User: How can an antibody grip a site where exposed hydrophobic side chains lie among arginines and loop backbone that needs hydrogen-bond partners? The target is an Smr domain-containing protein from Bacillota.

Target: MKEPFVTIDLHGMRQDEAIKIIDKAIAAADATTYQIRLIHGYNRGTSLRTMIYDWYRYESKIKRIIPGDNPGITILVMRELYGT

Starting Fv: VH: QVQLVQSGAEVKKPGASVKVSCKASGYTSTENYVNWMRQAPGQGLEWMGWIYAATRKTTYADKFQGRVTFTLDTSISTAYMELSRLRSDDTAVYYCARVDLTSFGISGEKWGQGTLVTVSS VL: DVVMTQSPLSLPVTLGQPASISCRSSQSLVDSDGANQLHWYLQKPGQSPQLLIVLNSVREWGVPDRFSGSGSGTDFTLKISRVEAEDVGVYYCMQGLDSPFTFGQGTKLEIK

Predicted starting complex, target first:
């Protein structure tokens, strides 16, 4: 069984590097993957958070993109625990 | 860990309304669902609906549509369930259950302690 | 509404022995992503329900590994490999696929 939480540390990465890692994680996600949690930081001048929202808003495997419990975390919700 | 504390037991007459509160301890993300369930004495669980805190979007089970309202006061981390036009068969323990999407638990689901609402003439 | 049917409704068990609780749904609980939208709860005497198993496969944090879910589609089983005194209570299955979300009738597990 795959892990329900996948955590990826993106600190210090360029956007193109981060996209490759995130794309790989999305491709590996299956029915047991609940969330991909992206740790990107919130330093002024970086737009990793903005890039995540812009690049992945139409990704069909992602149900929603939400903020984490601190501003340096963005969560890709891969599965709703309840139907809609 | 987050704790949910519900308001105290209530006794109501048929036709009245009741408003049950459900307060989450500490500051929490708005990325959560608050479910409401009830359990009549000696009976099983019944889902009433939910509210998504970030958007305040509600879904009510058809059985309760038109009689129940879910609201939030995010400034005090409190959810409310109001049930109107009470009948004797609304006598039950009412539970809130919060699923925090930013939590490290699988669902992050926590339940309040329950609020007994008794509807009698 | 999806009807959830549990059996048995009363389950007396000897300490240390295995226990199994069946849950059947009136329709498939497999969602569009291939997961079973079926969850298991335990309500211990005098307590609020607590989530045990998510998607019939994943234990909630703090749930002992003697609890497991099996089955798919419309037929599901909660297994307890060795029943302990703390496992006493009422077990519910719940479908989360279609609103309104619905629970089984409950299975009361007791030590005989």
């Amino acid at each position: 069984m795959k892990e329900p939480f996948v955590t990826i540390d993106l600190h210090g990465m360029r956007q193109d590097e981060a996209i490759k890692i995130i794309d790989k994680a999305i491709a590996a996600a299956d029915a047991t993957t609940y969330q991909i949690r992206l740790i990107h930081g919130y330093n002024r001048g970086t737009s990793l958070r903005t890039m995540i929202y812009d690049w992945y808003r139409y990704e069909s495997k992602i149900k929603r993109i939400i903020p984490g419990d601190n501003p340096g975390i963005t969560i890709l919700v891969m599965r709703e625990l309840y139907g809609t | 860990q987050v704790q949910l504390v519900q308001s105290g037991a209530e006794v109501k007459k048929p036709g009245a309304s009741v408003k049950v509160s459900c307060k989450a301890s500490g500051y929490t993300s708005t990325e959560n669902y608050v479910n409401w369930m009830r359990q009549a004495p000696g009976q099983g669980l019944e889902w009433m609906g939910w509210i998504y805190a970030a958007t305040r979007k509600t879904t009510y089970a058809d059985k309760f549509q038109g009689r129940v309202t879910f609201t939030l006061d995010t400034s005090i981390s409190t959810a409310y369930m109001e049930l109107s036009r009470l009948r004797s068969d609304d006598t039950a323990v009412y539970y809130c259950a919060r699923v925090d999407l930013t939590s490290f638990g699988i669902s992050g689901e926590k339940w309040g302690q329950g609020t007994l609402v008794t509807v009698s003439s | 509404d999806v009807v959830m049917t549990q059996s048995p409704l009363s389950l007396p068990v000897t300490l240390g022995q295995p226990a199994s609780i069946s849950c059947r749904s009136s329709q498939s609980l497999v969602d569009s992503d291939g997961a079973n939208q079926l969850h298991w709860y335990l309500q211990k005497p005098g307590q609020s329900p607590q989530l045990l198993i998510v998607l019939n496969s994943v234990r909630e944090w703090g749930v002992p590994d003697r609890f497991s879910g099996s089955g798919s589609g419309t037929d599901f089983t909660l297994k307890i490999s060795r029943v302990e005194a703390e496992d006493v209570g009422v077990y519910y299955c719940m479908q989360g696929l279609d609103s309104p979300f619905t629970f089984g009738q409950g299975t009361k597990l007791e030590i005989k």

Reply: It has to cover nonpolar surface without leaving buried polar groups unpaired. All structures and outcomes here come from computation, not experiment. Numbering is sequential along each chain, not by an antibody scheme. Each mutant is compared with the template, the best design so far.

User: VL Ala35 grazes target Ala31 and Arg79. Is Ala35Glu bad news for binding?

Reply: Yes, predicted binding suffers badly. No reliable pose emerges; glutamate may be too large or too charged here.

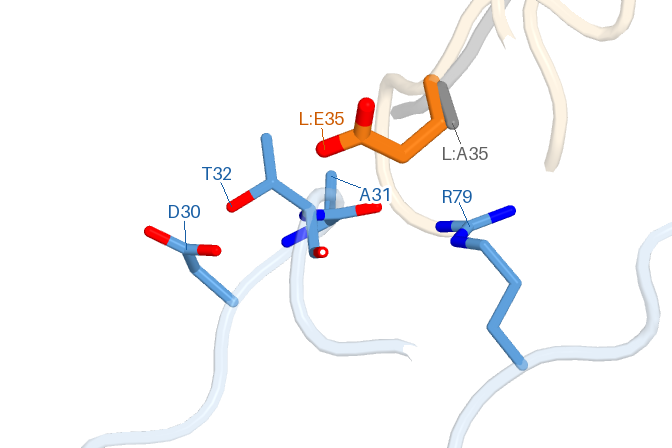
VL Ala35Glu overlaid on the template pose, old side chain gray and new orange, with target Ala31 and Arg79 in blue. Here and below, any dashes link polar atoms that lie close in one sampled model; some don't hold up in repeat predictions, and the text doesn't count them.

User: VH Trp50 packs against target Tyr82, VH Glu109 hydrogen-bonds to it, and VH Thr102 contacts target Arg37, Gly68, Asp69 and Ile75. Is Trp50Tyr + Thr102Gln + Glu109Leu likely to reinforce the interaction?

Reply: No, it is predicted to undermine it. The pose is uncertain. Leucine cannot keep the Tyr82 hydrogen bond, though any of the three could be responsible.

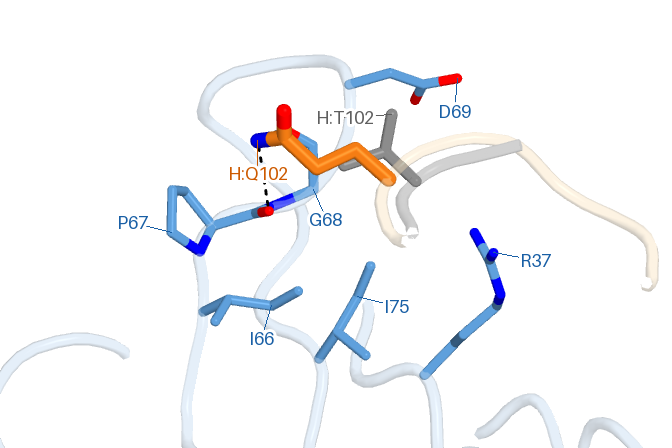
VH Thr102Gln with target Arg37, Asp69 and Ile75.

User: VH Glu31 rests against target Ile66 and Pro67. Does Glu31Tyr bind less or more avidly than the template?

Reply: Less avidly, as modelled. With no dependable pose, contacts cannot explain why.

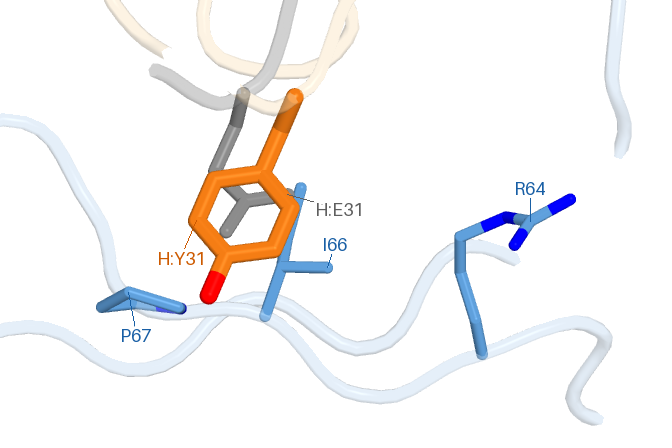
VH Glu31Tyr with target Arg64, Ile66 and Pro67.

User: And VH Glu31Asp, at that same spot: good idea or bad?

Reply: Bad idea; predicted binding drops, and the pose is unresolved. Since tyrosine and aspartate both lose, glutamate's reach and charge may matter together.

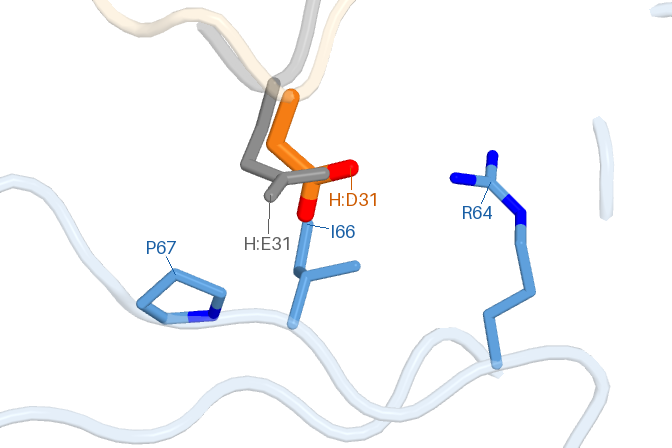
VH Glu31Asp overlaid on the template pose, with target Arg64, Ile66 and Pro67.

User: VL Gly34 brushes target Ala31. Does Gly34Ser spell trouble?

Reply: No, predicted binding rises, and this becomes the template. Serine makes no lasting target contact, so the reason is unclear; it may steady the loop.

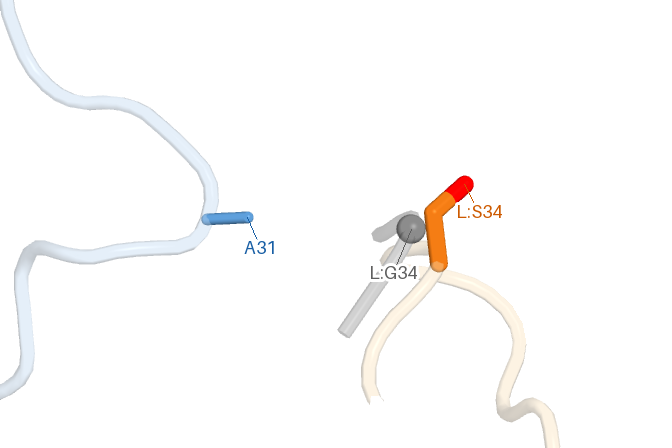
VL Gly34Ser with target Ala31.

User: VH Ile106 lies against target Pro4 and Tyr34. Would Ile106Gly strengthen the interaction?

Reply: No, it is expected to weaken it. Glycine only skims target Phe5 and Tyr34, and VL Gln37 loses contact with target Tyr82. Reduced packing may be the cost in this template.

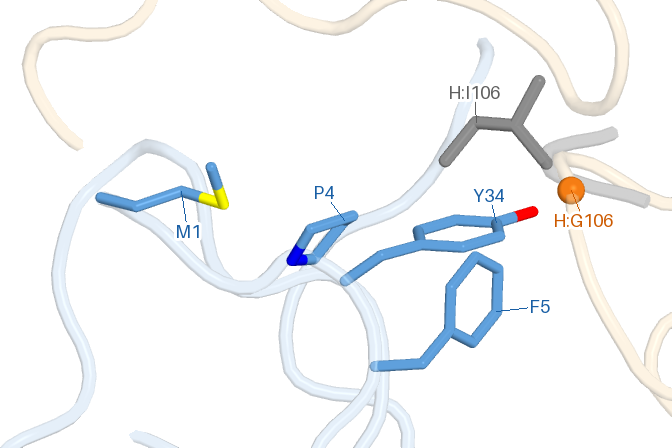
VH Ile106Gly with target Pro4, Phe5 and Tyr34.

User: VL Asp33 makes a salt bridge with target Lys63 and a backbone hydrogen bond to Arg79; VL Val58 touches target Met1. Does VH Ile106Gly + VL Asp33Lys + VL Val58Phe bind less or more avidly?

Reply: More avidly, by prediction, so all three enter the template. VL Lys33 hydrogen-bonds to the backbone of target Lys61 and Met78 and lies along Arg79. VL Phe58 covers target Pro4, while VH Gly106 hardly reaches target Phe5. VL Ala35 and Gln37 gain contacts with target Ala31 and Gly83, respectively. Since Ile106Gly loses alone, one or both VL mutations probably supply the gain.

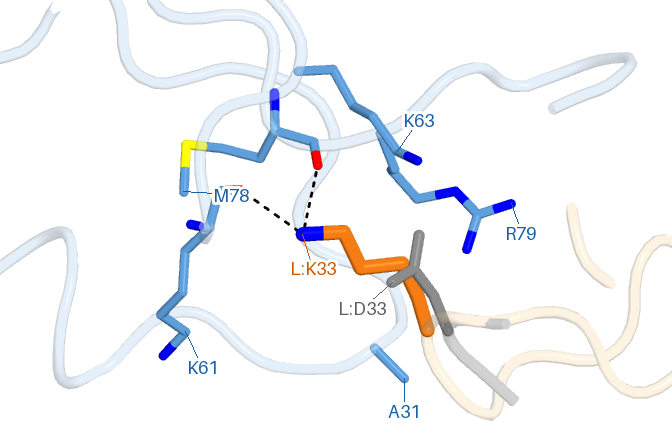
VL Asp33Lys with target Lys61, Lys63, Met78 and Arg79.

User: VH Ser107 lightly touches target Phe5, Tyr34 and Leu81. Is Ser107Arg bad news?

Reply: Yes, computed binding falls sharply. Arginine packs against target Leu81 and Tyr82 and hydrogen-bonds to the latter, but contacts reshuffle: VH Ser103 loses target Arg37 as VH Thr102 gains it, and VL His39 loses target Tyr82. Its bulk probably disturbs the neighbours.

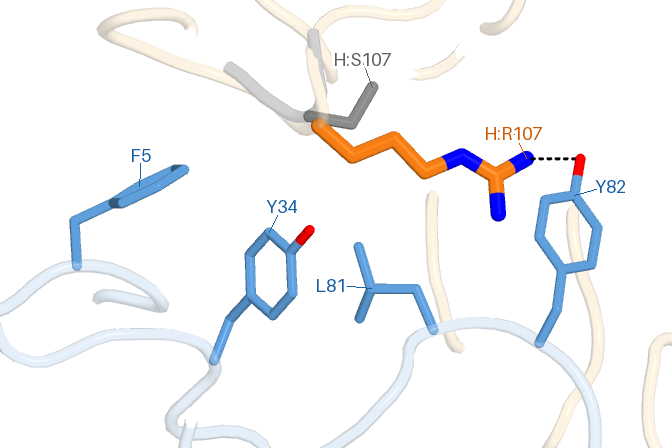
VH Ser107Arg with target Leu81 and Tyr82.

User: VL Ala35, Val54 and Phe58 meet target Ala31, Leu81 and Pro4, respectively. Is Ala35Ser + Val54Tyr + Phe58Tyr likely to reinforce binding?

Reply: No, predicted binding is severely undermined, with no trustworthy pose. Added bulk and hydroxyls may suit these nonpolar contacts poorly, but the effects cannot be separated.

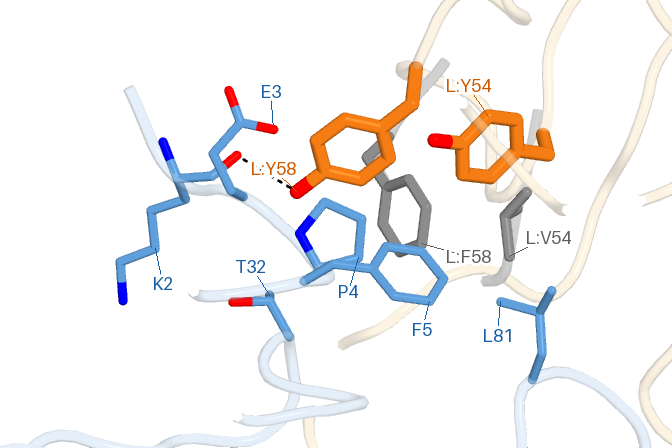
VL Phe58Tyr and Val54Tyr with target Pro4 and Leu81.

User: Target Arg37 meets the VH Ser103 backbone and VH Phe104 ring; target Tyr82 meets VL Met94. Is VH Ser103Thr + VH Phe104Leu + VL Met94Asp a weaker or stronger binder?

Reply: Far weaker, as computed, and its placement is uncertain. Burying a charge beside Tyr82 is one possible cause, losing the ring against Arg37 another.

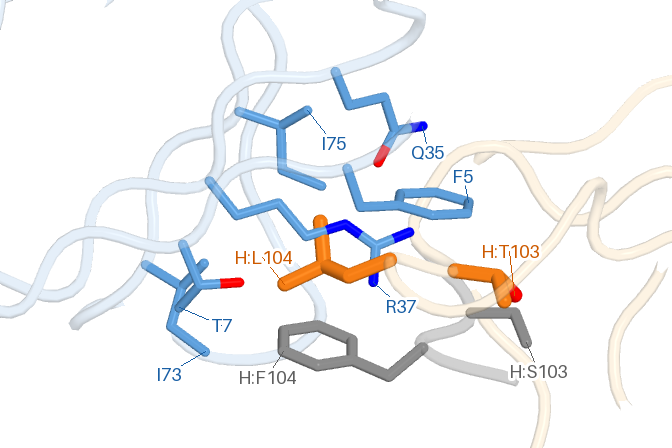
VH Phe104Leu and Ser103Thr overlaid on the template pose, with target Arg37 and Ile73.

User: VH Glu109 hydrogen-bonds to target Tyr82. Glu109Asp: good idea or bad?

Reply: Bad; predicted affinity plunges. No clear pose results, but the shorter acid plausibly cannot reach the tyrosine.

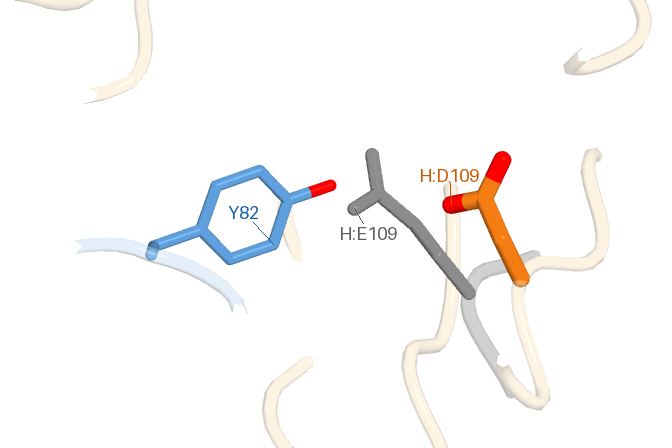
VH Glu109Asp with target Tyr82.

User: VL Leu97 just reaches target Gly83 and Thr84. Does Leu97Trp hurt?

Reply: No, predicted binding is about the same, and the template keeps leucine. Tryptophan rests on target Thr84, while gains and losses elsewhere seem to cancel.

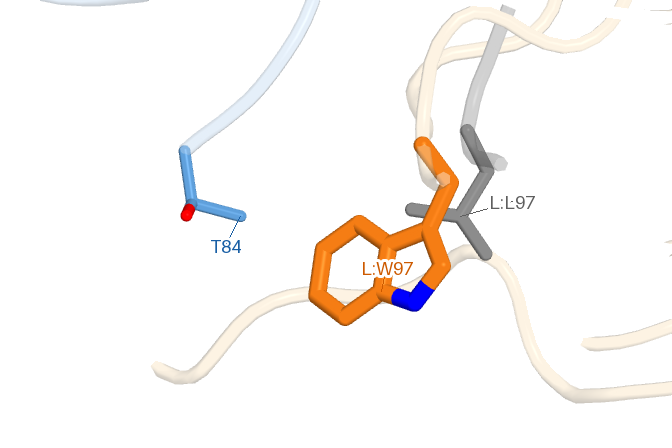
VL Leu97Trp with target Thr84.

User: VH Tyr33 has no persistent contact now, the VH Ser103 backbone bonds to target Arg37, and VL His39 holds target Leu81's backbone and touches Tyr82. Would VH Tyr33Ala + VH Ser103Glu + VL His39Asn reinforce the interaction?

Reply: No, it is predicted to weaken greatly, leaving no credible pose. Losing the histidine's contacts could contribute, though no mutation is isolated.

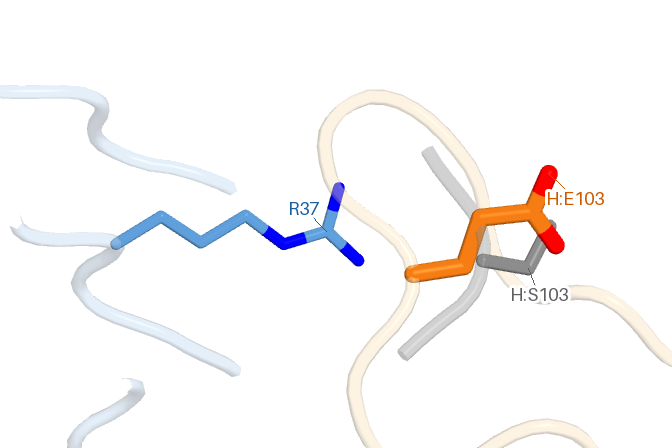
VH Ser103Glu overlaid on the template pose, with target Arg37.

User: VH Phe104 leans on target Arg37. Does Phe104Trp bind less or more avidly?

Reply: More avidly, as modelled, and it joins the template. Tryptophan keeps target Arg37, adds Thr7 and Ile73, and hydrogen-bonds to Asp69. Its broader ring and NH donor likely suit this mixed surface.

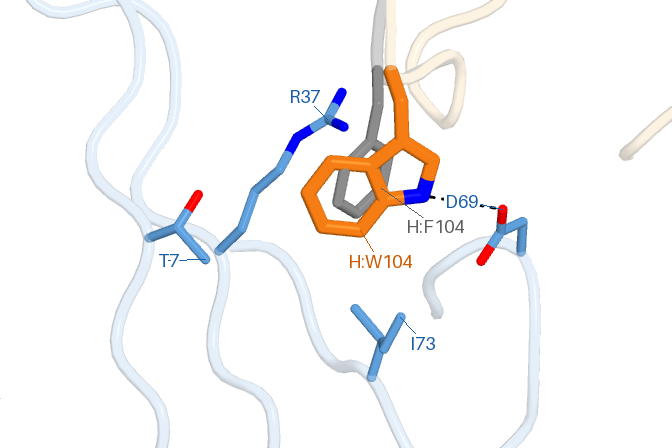
VH Phe104Trp with target Thr7, Arg37, Asp69 and Ile73.

User: VH Thr102 sits against target Gly68, Asp69 and Ile75. Is Thr102Asp a good idea?

Reply: No, computed binding drops steeply, without a settled pose. Target Asp69 may repel the acid. The glutamine-containing mutant also loses, consistent with a need for threonine's compact shape.

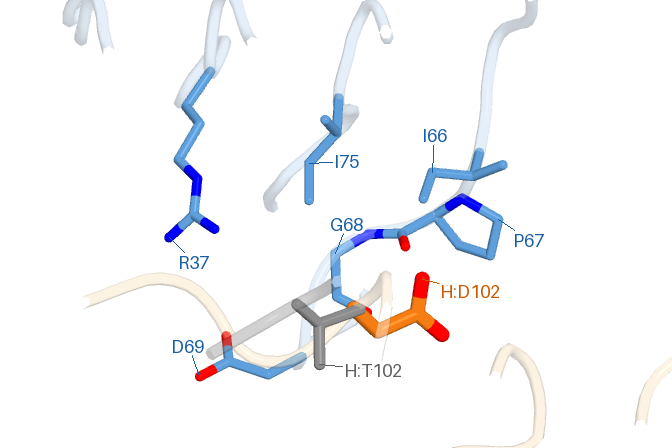
VH Thr102Asp overlaid on the template pose, with target Gly68, Asp69 and Ile75.

User: VL Gly96 hydrogen-bonds with target Gly83, backbone to backbone. Is Gly96Ile bad news?

Reply: Yes, predicted binding suffers heavily. Isoleucine holds no stable contact and the pose shifts: VH Tyr33 and Asn35 pick up target Tyr82, while VH Leu101 loses target Arg37 and Ile66. There is probably no room for a branched side chain.

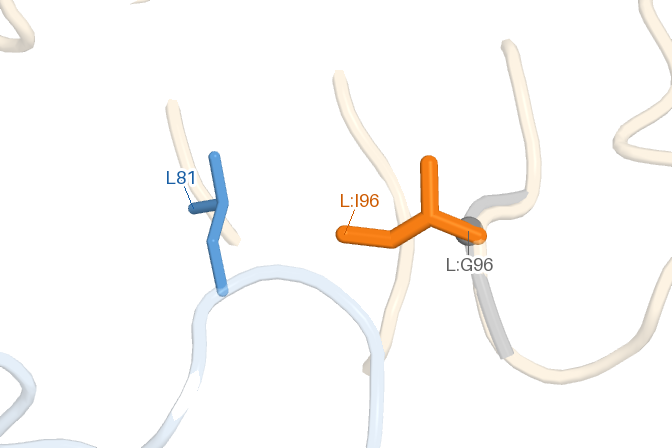
VL Gly96Ile with target Leu81, the template overlaid on the mutant's pose.

User: Which design is best overall?

Reply: The one carrying VH Phe104Trp + Ile106Gly and VL Asp33Lys + Gly34Ser + Val58Phe, predicted to bind far better than the start.

Final Fv: VH: QVQLVQSGAEVKKPGASVKVSCKASGYTSTENYVNWMRQAPGQGLEWMGWIYAATRKTTYADKFQGRVTFTLDTSISTAYMELSRLRSDDTAVYYCARVDLTSWGGSGEKWGQGTLVTVSS VL: DVVMTQSPLSLPVTLGQPASISCRSSQSLVDSKSANQLHWYLQKPGQSPQLLIVLNSFREWGVPDRFSGSGSGTDFTLKISRVEAEDVGVYYCMQGLDSPFTFGQGTKLEIK

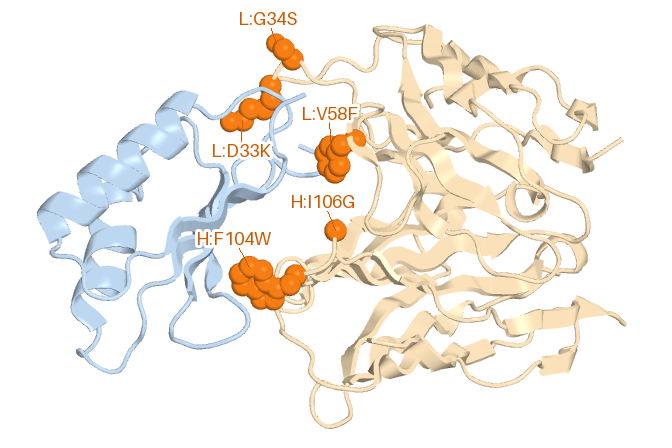
The final complex, target pale blue and binder pale orange, with side chains that differ from the start as orange spheres.

User: So what does this target want from a binder?

Reply: The predictions favor enclosing target Tyr82 with aromatic and nonpolar side chains (VH Trp50; VL His39, Met94 and Phe101), with a full-length glutamate at VH 109 to hydrogen-bond it. Glycine at VL 96 pairs with target Gly83's backbone.

Along the target's strands, they favor backbone hydrogen bonds from VH Leu101 and Ser103 to target Arg37, compact threonine at VH 102 and broad tryptophan at VH 104. VH Glu31 forms a salt bridge with target Arg64 in the final model. In VL, they favor Ser34, plus Lys33 against backbone carbonyls and Phe58 over target Pro4, those two supported only in combination.

They disfavor shortening either glutamate, placing acids at VH 102 or VL 35, and adding bulk at VH 107 or VL 96.